# Substitutions in a minibinder against an Actinomycetes inner membrane protein

The site on this inner membrane protein from Actinomycetes posed a problem of mixed chemistry. Its largely helical surface set nonpolar patches among arginines, lysines and glutamates, so a 79-residue minibinder had to cover greasy side chains without stranding charged ones away from water. Every structure and binding effect here is a model's plausible guess, and none was measured.

Target sequence: MLSPLYVRVHKWETVRRIALDENLLQARTHSSAVRRVREVLKRLSTLADDEIAVLPELTAKERAHLMWAAACRRYGLIAAFAEDVLRERFLTLAGTVSYEDYDFFYRSQSAWHDELINVTGPTYRKLRQNVFRMLKEAEFLSPAGLIEPALLSARITEFMNRHQPSDVRFFPTRTF

Starting binder: SSSSSSFSSNLSSSQIEKAAALLQYYIRLWQRMFPALPDMADMSSILSILSPSKLTDEEEEEIAASKLERVVIEMEKKE

Here is the predicted structure of the unmutated complex.
Amino acid sequence: MLSPLYVRVHKWETVRRIALDENLLQARTHSSAVRRVREVLKRLSTLADDEIAVLPELTAKERAHLMWAAACRRYGLIAAFAEDVLRERFLTLAGTVSYEDYDFFYRSQSAWHDELINVTGPTYRKLRQNVFRMLKEAEFLSPAGLIEPALLSARITEFMNRHQPSDVRFFPTRTF
Amino acid sequence: SSSSSSFSSNLSSSQIEKAAALLQYYIRLWQRMFPALPDMADMSSILSILSPSKLTDEEEEEIAASKLERVVIEMEKKE
Repeated sequence: MLSPLYVRVHKWETVRRIALDENLLQARTHSSAVRRVREVLKRLSTLADDEIAVLPELTAKERAHLMWAAACRRYGLIAAFAEDVLRERFLTLAGTVSYEDYDFFYRSQSAWHDELINVTGPTYRKLRQNVFRMLKEAEFLSPAGLIEPALLSARITEFMNRHQPSDVRFFPTRTF
Repeated sequence: SSSSSSFSSNLSSSQIEKAAALLQYYIRLWQRMFPALPDMADMSSILSILSPSKLTDEEEEEIAASKLERVVIEMEKKE
């Protein structure tokens, strides 16, 4: 007879396999599909159970805000950029965020984290591009690079305020 | 609650199908709303430098799996 632990592991492997097979239809390679599934699982691991459960019920903007928070919770580089550059420039009425602002931020972080120095030029540029794509996907930047205020709903604000300091720090907003 | 290993050790076939559907939904949701996600997955180690995870990929997956199982169970209680 199979042990309960073995049965549980096999049931989760079935869930993961079904999800992977569906994603293979959209991915260029099997390894790309595996990485996508792992990334989604990393994002889900940063969300509370009720945050996960409510995602289907949220508005599109609310979902984008919660999904942005998940990225900031998981990745310290994104979190630091959001707080120290995006929000700071919004609050000081600088108006824009550009690649030059990112490059200055990255050099400043490199002074504290030598690992950042070793990132190759192509990888650096792809990372920068992807961060700015995420800002636009969350509707924090106009096409011209103007900072757009994030209007957090009461529900999203409550979720952000469960953390200390509040995850509101990741958003270009004056809400506290 | 007790340890995460005590959750849903005996999920039904229906619960497995619901968990798979839910995970598929979240994968599609992130892909649709955050198209940068696939490119970001290649860069996970660099993105983590300022705040290194203490967890392996397997441990993070177990946390996410446990959360999905709990969400499925809670959804059934409301039905």

Each mutant was built on and compared with the template, the best design up to that point.

## Leu50Asn

In a word, the prediction for Leu50Asn was neutral. The binder's loop leucine had rested against target Gly76, Leu77, Gln109 and His113, whereas asparagine hydrogen-bonded to His113. That bond, with new contacts from binder Ile46 and Ile49, may have offset the lost packing. The template was unchanged.

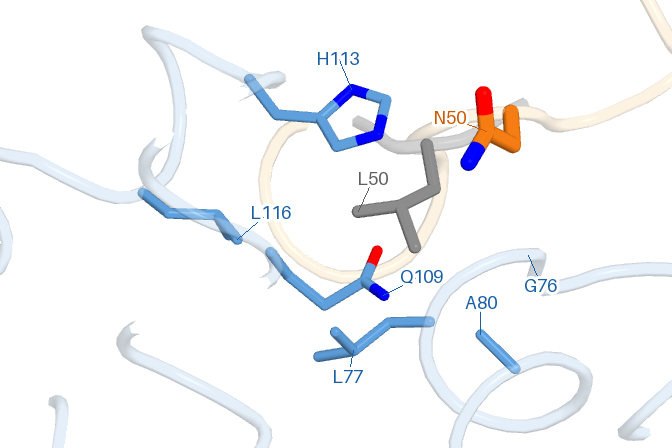
Leu50Asn near target Gly76, Leu77, Gln109 and His113, with the old side chain gray, the new one orange and target residues blue. Dashes in these pictures mark polar contacts in a single prediction; the text follows the consensus of the predictions, so the two can differ.

## Leu11Gln, Tyr26Ser and Arg70Leu

Following Leu11Gln, Tyr26Ser and Arg70Leu, the binder was predicted to bind far more weakly. Tyr26, in the binder's first helix, had touched target Leu44, Ile52 and Leu55 and hydrogen-bonded to the Ile52 backbone; serine reached only Leu44. Binder position 70 lost its salt bridge to target Asp49, and position 11 its backbone hydrogen bond to target Lys11. Any of these losses could have mattered, and the mutant was dropped.

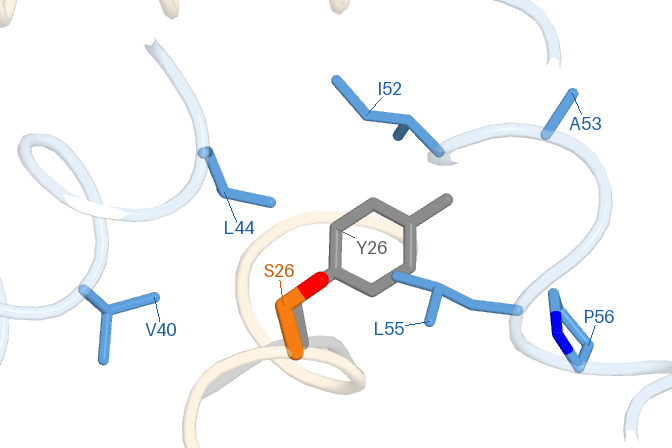
Tyr26Ser beside target Leu44, Ile52 and Leu55.

## Tyr25Asp, Ile27Gln and Lys67Tyr

Introducing Tyr25Asp, Ile27Gln and Lys67Tyr brought a steep decline in predicted binding. The model could not place this binder reliably, so its new contacts were unknown. In the template, Tyr25 had covered target Pro56, Ile27 had met target Val37 and Val40, and Lys67 had hydrogen-bonded to the backbone of target Leu47. Polar groups facing nonpolar patches were a plausible cost, though an untested one. None was kept.

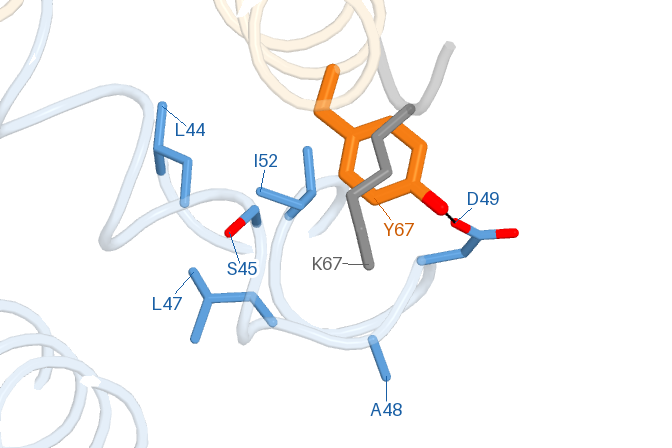
Lys67Tyr near target Ser45, Leu47 and Ile52.

## Leu29Phe

Leu29Phe left the binder's modelled hold looser than the template's. The ring met the same target residues as leucine had, Arg63 and Met67, while nearby binder Met33 lost its contact with Met67. Extra bulk on the first helix may have crowded a neighbor without gaining a partner. Leucine stayed.

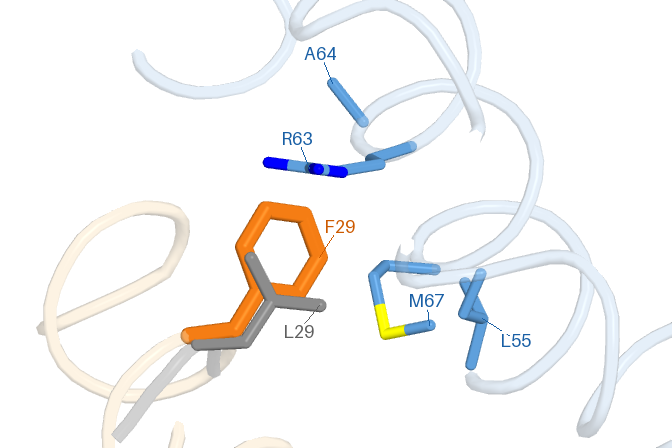
Leu29Phe against target Arg63 and Met67.

## Met40Gln

Within the binder, Met40Gln did not appreciably alter predicted affinity. Methionine, in the second helix, had lain against target Asn130 and Met134, and glutamine found no lasting partner. That packing apparently contributed little, and the template stood.

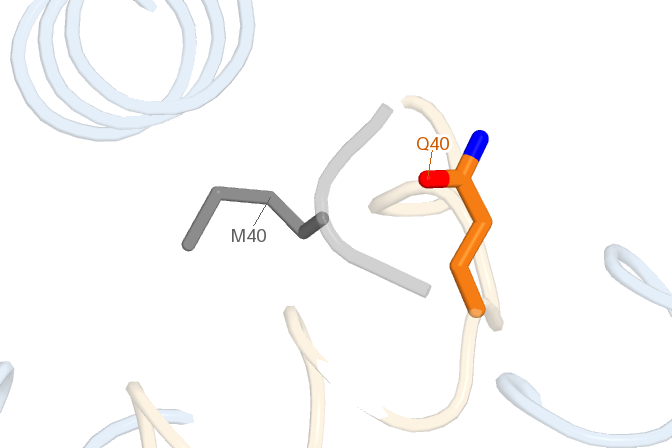
Met40Gln, with the old binder laid onto the new pose and no target residue close enough to draw.

## Glu60Leu

Summed up in a word, Glu60Leu was predicted to be better. Glutamate, in the binder's fourth helix, had formed a salt bridge with target Arg74; leucine instead leaned on target Lys42. Exposed salt bridges often earn little because water competes for both charges, while a lysine's methylene chain offers useful nonpolar surface.

That trade may explain the gain, as may new contacts from binder Trp30 to target Ala71 and binder Leu37 to target Tyr75. This mutant became the template.

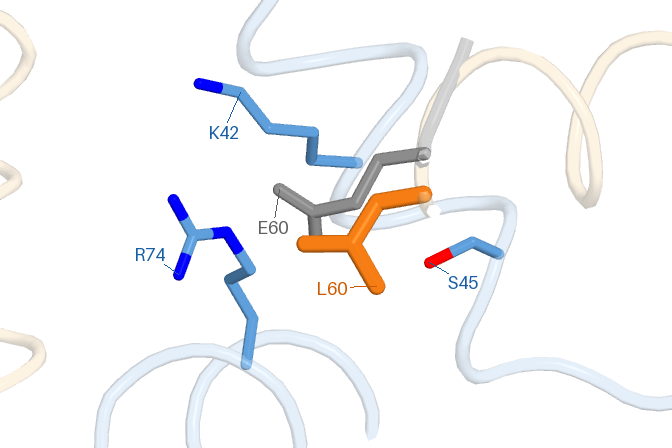
Glu60Leu near target Lys42, Ser45 and Arg74.

## Asn10Arg, Leu29Ala and Leu60Phe

After Asn10Arg, Leu29Ala and Leu60Phe, the binder was expected to bind about as strongly as before. Phenylalanine kept the contact with target Lys42 and also reached Arg74, consistent with a nonpolar side chain suiting this spot. Alanine only grazed target Met67, and the new arginine, in the binder's opening loop, engaged nothing consistently. Opposing effects could have cancelled. The template was retained.

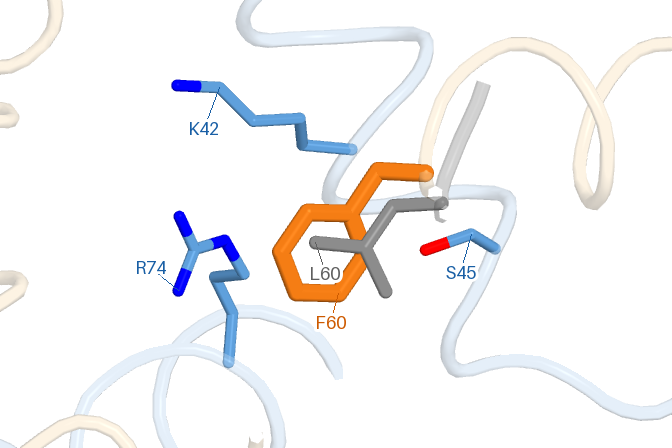
Leu60Phe beside target Lys42 and Arg74.

## Ser48Asp

Introducing Ser48Asp produced no real shift in predicted binding. Serine, in the binder's third helix, had hydrogen-bonded to target Arg74. Aspartate made this a salt bridge and also touched target Tyr75, which binder Leu37 let go. The cost of stripping water from a carboxylate may have consumed any gain, and serine was kept.

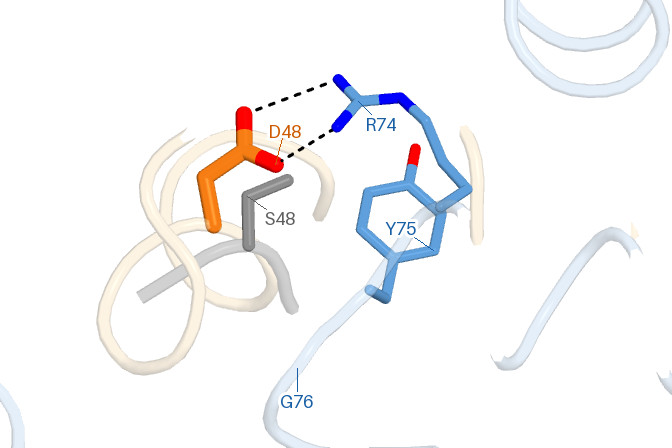
Ser48Asp near target Arg74, Tyr75 and Gly76.

## Trp30Tyr

Trp30Tyr left the predicted hold on the target much looser. From the binder's first helix, tryptophan had spanned target Val40, Arg43, Met67, Ala70 and Ala71. Tyrosine fell short of both alanines, and binder Phe34 and Leu37 also lost nonpolar contacts. The broad indole probably filled this pocket and braced its neighbors as a smaller, hydroxyl-tipped ring could not. Tryptophan stayed.

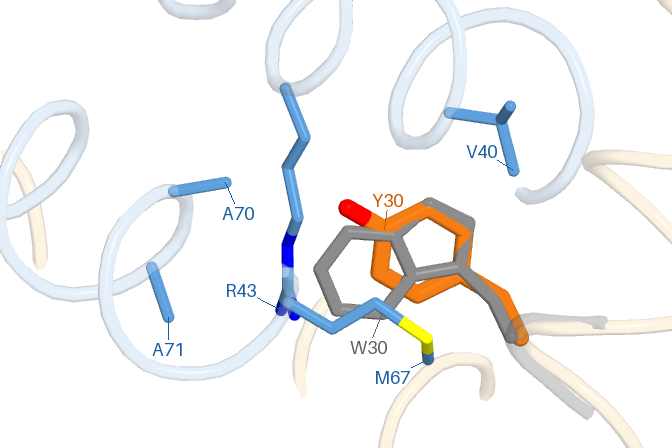
Trp30Tyr among target Val40, Arg43, Met67, Ala70 and Ala71.

## Phe34Tyr, Ser44Asp and Ala64Arg

Together, Phe34Tyr, Ser44Asp and Ala64Arg sharply decreased predicted affinity. No trustworthy complex emerged, leaving only the old contacts as clues. Binder Phe34 had nestled among target residues including Met67, Trp68 and Met134, binder Ser44 had hydrogen-bonded to target Glu39, and binder Ala64 had sat against target Leu41 and Ser45. A buried hydroxyl, repulsion between carboxylates and an oversized arginine were all possible causes. The mutant was discarded.

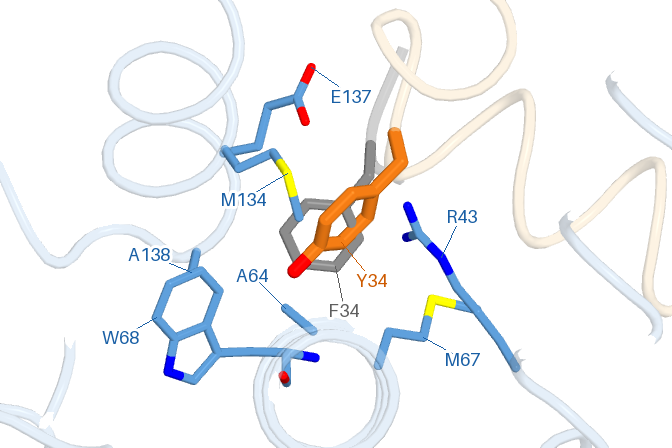
Phe34Tyr among target Ala64, Met67, Trp68, Met134 and Glu137.

## Leu29Met

The one-word prediction for Leu29Met was worse. Methionine kept target Arg63 and Met67 and even added Leu55, so its own contacts did not explain the decline. Elsewhere, binder Leu37 slipped off target Arg43 amid other rearrangements. As with phenylalanine, a side chain reaching farther than leucine may have disturbed the surrounding fit. The template held.

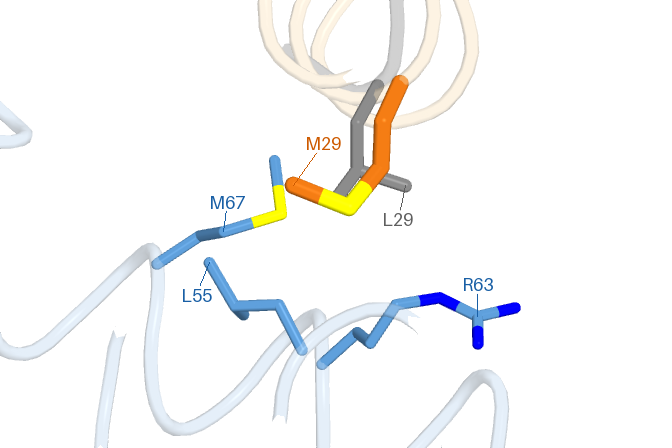
Leu29Met beside target Leu55, Arg63 and Met67.

## Ile27Val, Pro35Lys and Pro38Asp

Following Ile27Val, Pro35Lys and Pro38Asp, the binder was predicted to bind more strongly. Valine preserved isoleucine's contacts with target Asn23, Val37 and Val40. In the binder's second helix, Pro35 had simply touched target Glu137, whereas lysine hydrogen-bonded to it through the backbone, plausibly using the amide hydrogen that proline lacks. Aspartate kept Pro38's contact with target Arg36 and added a salt bridge.

No substitution was tested alone, so the credit could not be divided. All three entered the template.

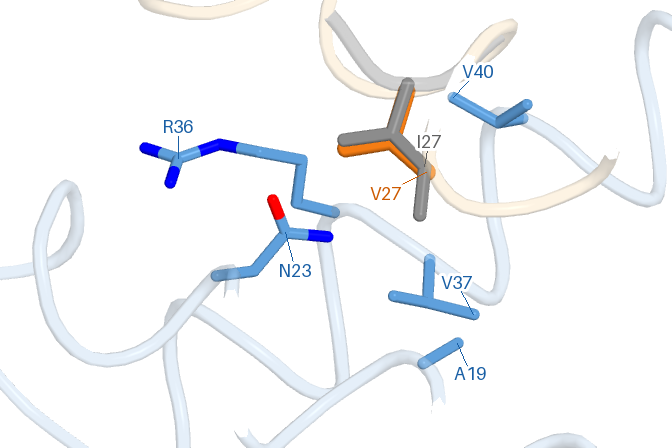
Ile27Val near target Asn23, Val37 and Val40.

## Phe7Tyr, Phe34Tyr and Leu37Val

Adding Phe7Tyr, Phe34Tyr and Leu37Val gave a decline in computed binding. Binder Tyr34 kept only target Glu137, abandoning the pocket around Met67, Trp68 and Met134. Valine lost leucine's reach to target Arg43, Tyr75 and Met134, while binder position 7 went from no partner to brushing target Arg8. The lost packing at 34 and 37 seemed the likeliest cause, though their shares were unresolved. None was carried forward.

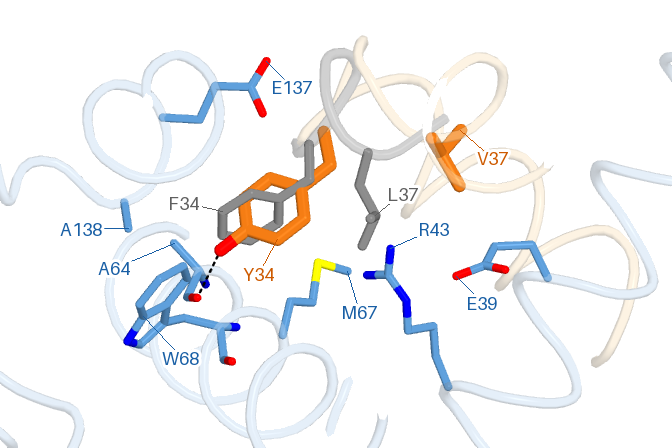
Phe34Tyr and Leu37Val near target Glu39, Arg43, Met67, Trp68 and Glu137.

## Leu11Phe, Asp39Glu and Glu62Asp

Leu11Phe, Asp39Glu and Glu62Asp left the modelled hold about as it was. Binder position 11 exchanged a backbone hydrogen bond to target Lys11 for packing against it. The longer acid at 39 kept the salt bridge with target Arg133, while the shorter one at 62 lost its bridge to target Arg8. These polar contacts appeared forgiving, at least in combination. The template remained.

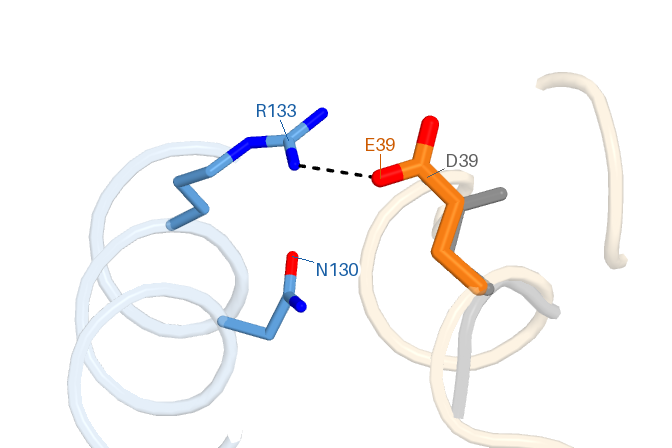
Asp39Glu beside target Asn130 and Arg133.

## Tyr26Trp, Leu29Phe and Leu50Val

Within the binder, Tyr26Trp, Leu29Phe and Leu50Val greatly decreased expected affinity. Tryptophan reached farther, to target Leu47, Leu66 and Met67, but gave up tyrosine's hydrogen bond to the target Ile52 backbone. Phenylalanine, already unfavorable alone, added target Leu55, and valine lost target Gln109. Binder Met33 and Phe34 shed contacts too, suggesting that the larger rings had nudged the first helix out of place. The mutant was rejected.

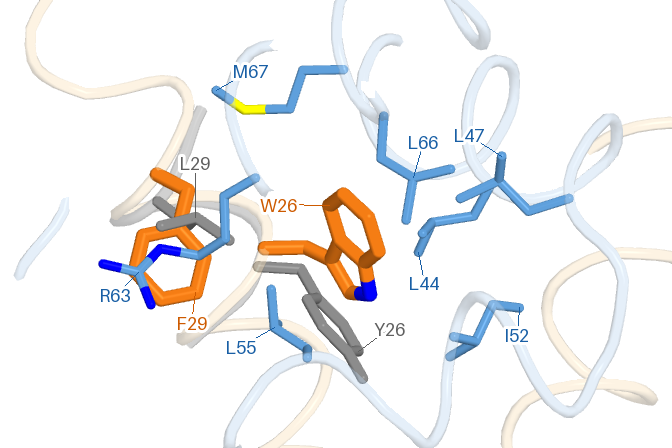
Tyr26Trp and Leu29Phe near target Leu44, Ile52, Leu55, Arg63 and Met67.

## Ser5Ala

For Ser5Ala, the prediction in a word was neutral. Neither side chain, in the binder's opening loop, stayed in touch with the target, so removing the hydroxyl presumably cost nothing. Serine was retained.

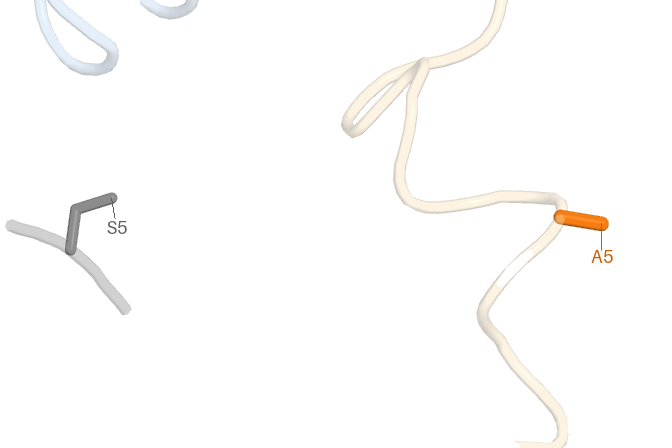
Ser5Ala, with the old binder laid onto the new pose and no target residue near enough to show.

## Gln24Met, Met43Val and Leu68Lys

With Gln24Met, Met43Val and Leu68Lys, the binder was predicted to bind much more weakly. Binder Gln24 had hydrogen-bonded to target Glu22 and the Ala19 backbone, whereas methionine merely touched Ala19 and Asn23. Valine kept target Leu127 but lost Thr123 and Lys126. Lysine abandoned Leu68's contacts with target Trp12 and Leu44, perhaps because its charge preferred water. The effects could not be separated, and none was kept.

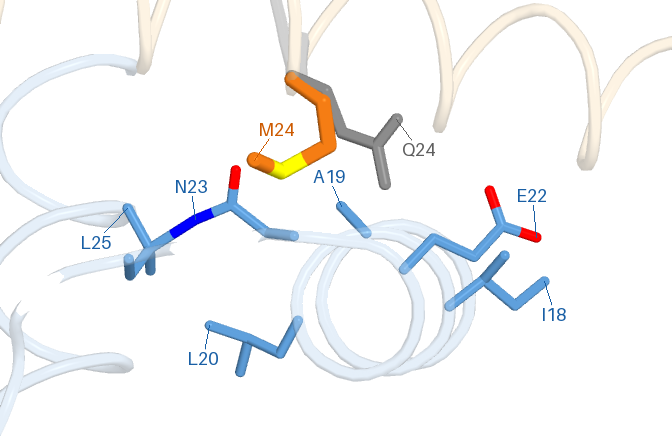
Gln24Met near target Ala19, Glu22 and Asn23.

## Gln24Pro, Leu47Lys and Ile49Pro

Introducing Gln24Pro, Leu47Lys and Ile49Pro caused a large decline in predicted binding. Binder Leu47 had lain against target Tyr75, Ile78 and Leu127, its backbone hydrogen-bonded to those of Gly76 and Leu77; lysine held none of this. Pro24 lost glutamine's hydrogen bonds, and Pro49 kept target His113 but not Glu115 or Leu116. Prolines in helices and a charge at a greasy patch could each have contributed. The template stayed.

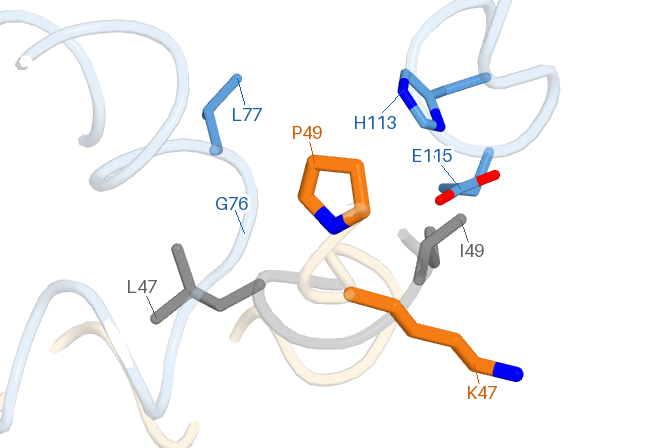
Leu47Lys and Ile49Pro near target Gly76, Leu77, His113 and Glu115, with the old binder laid onto the new pose.

## The final design

The best design carried Ile27Val, Pro35Lys, Pro38Asp and Glu60Leu. It was predicted to bind far better than the starting binder, with a confidently modelled interface.

Final binder: SSSSSSFSSNLSSSQIEKAAALLQYYVRLWQRMFKALDDMADMSSILSILSPSKLTDEELEEIAASKLERVVIEMEKKE

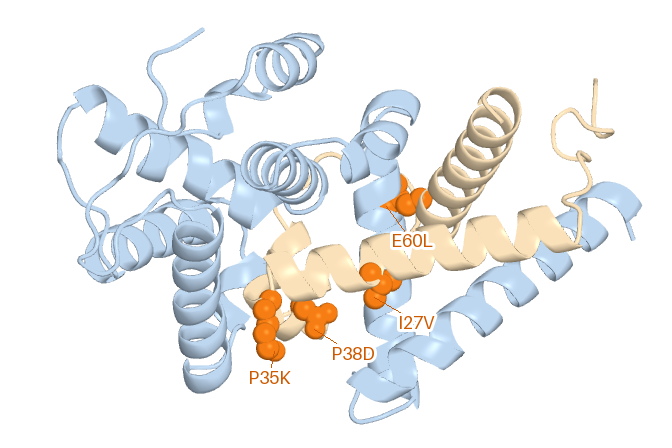
The whole final complex, with the target pale blue, the binder pale orange and side chains that differ from the start as orange spheres.

## What this target wants from a binder

The predictions favored a closely fitted nonpolar core. Single substitutions supported tryptophan at binder position 30, beside target Val40 and Met67, and leucine over phenylalanine or methionine at 29. Combined mutants suggested, less directly, keeping binder Tyr26 for its ring and hydrogen bond, Phe34 for the pocket at target Trp68 and Met134, and leucines at 37, 47 and 68 for their greasy patches.

Around that core, the predictions favored leucine over glutamate at binder position 60, against target Lys42. They also favored Val27, Lys35 and Asp38 as a set, which brought a backbone hydrogen bond to target Glu137 and a salt bridge to target Arg36. Binder positions 5, 40, 48 and 50 tolerated the single changes tried.

The modelled results argued against shrinking Trp30 or enlarging Leu29 and, more tentatively, against placing charges on nonpolar patches, a hydroxyl on Phe34 or prolines within contacting helices. Touching more target residues did not by itself improve predicted binding.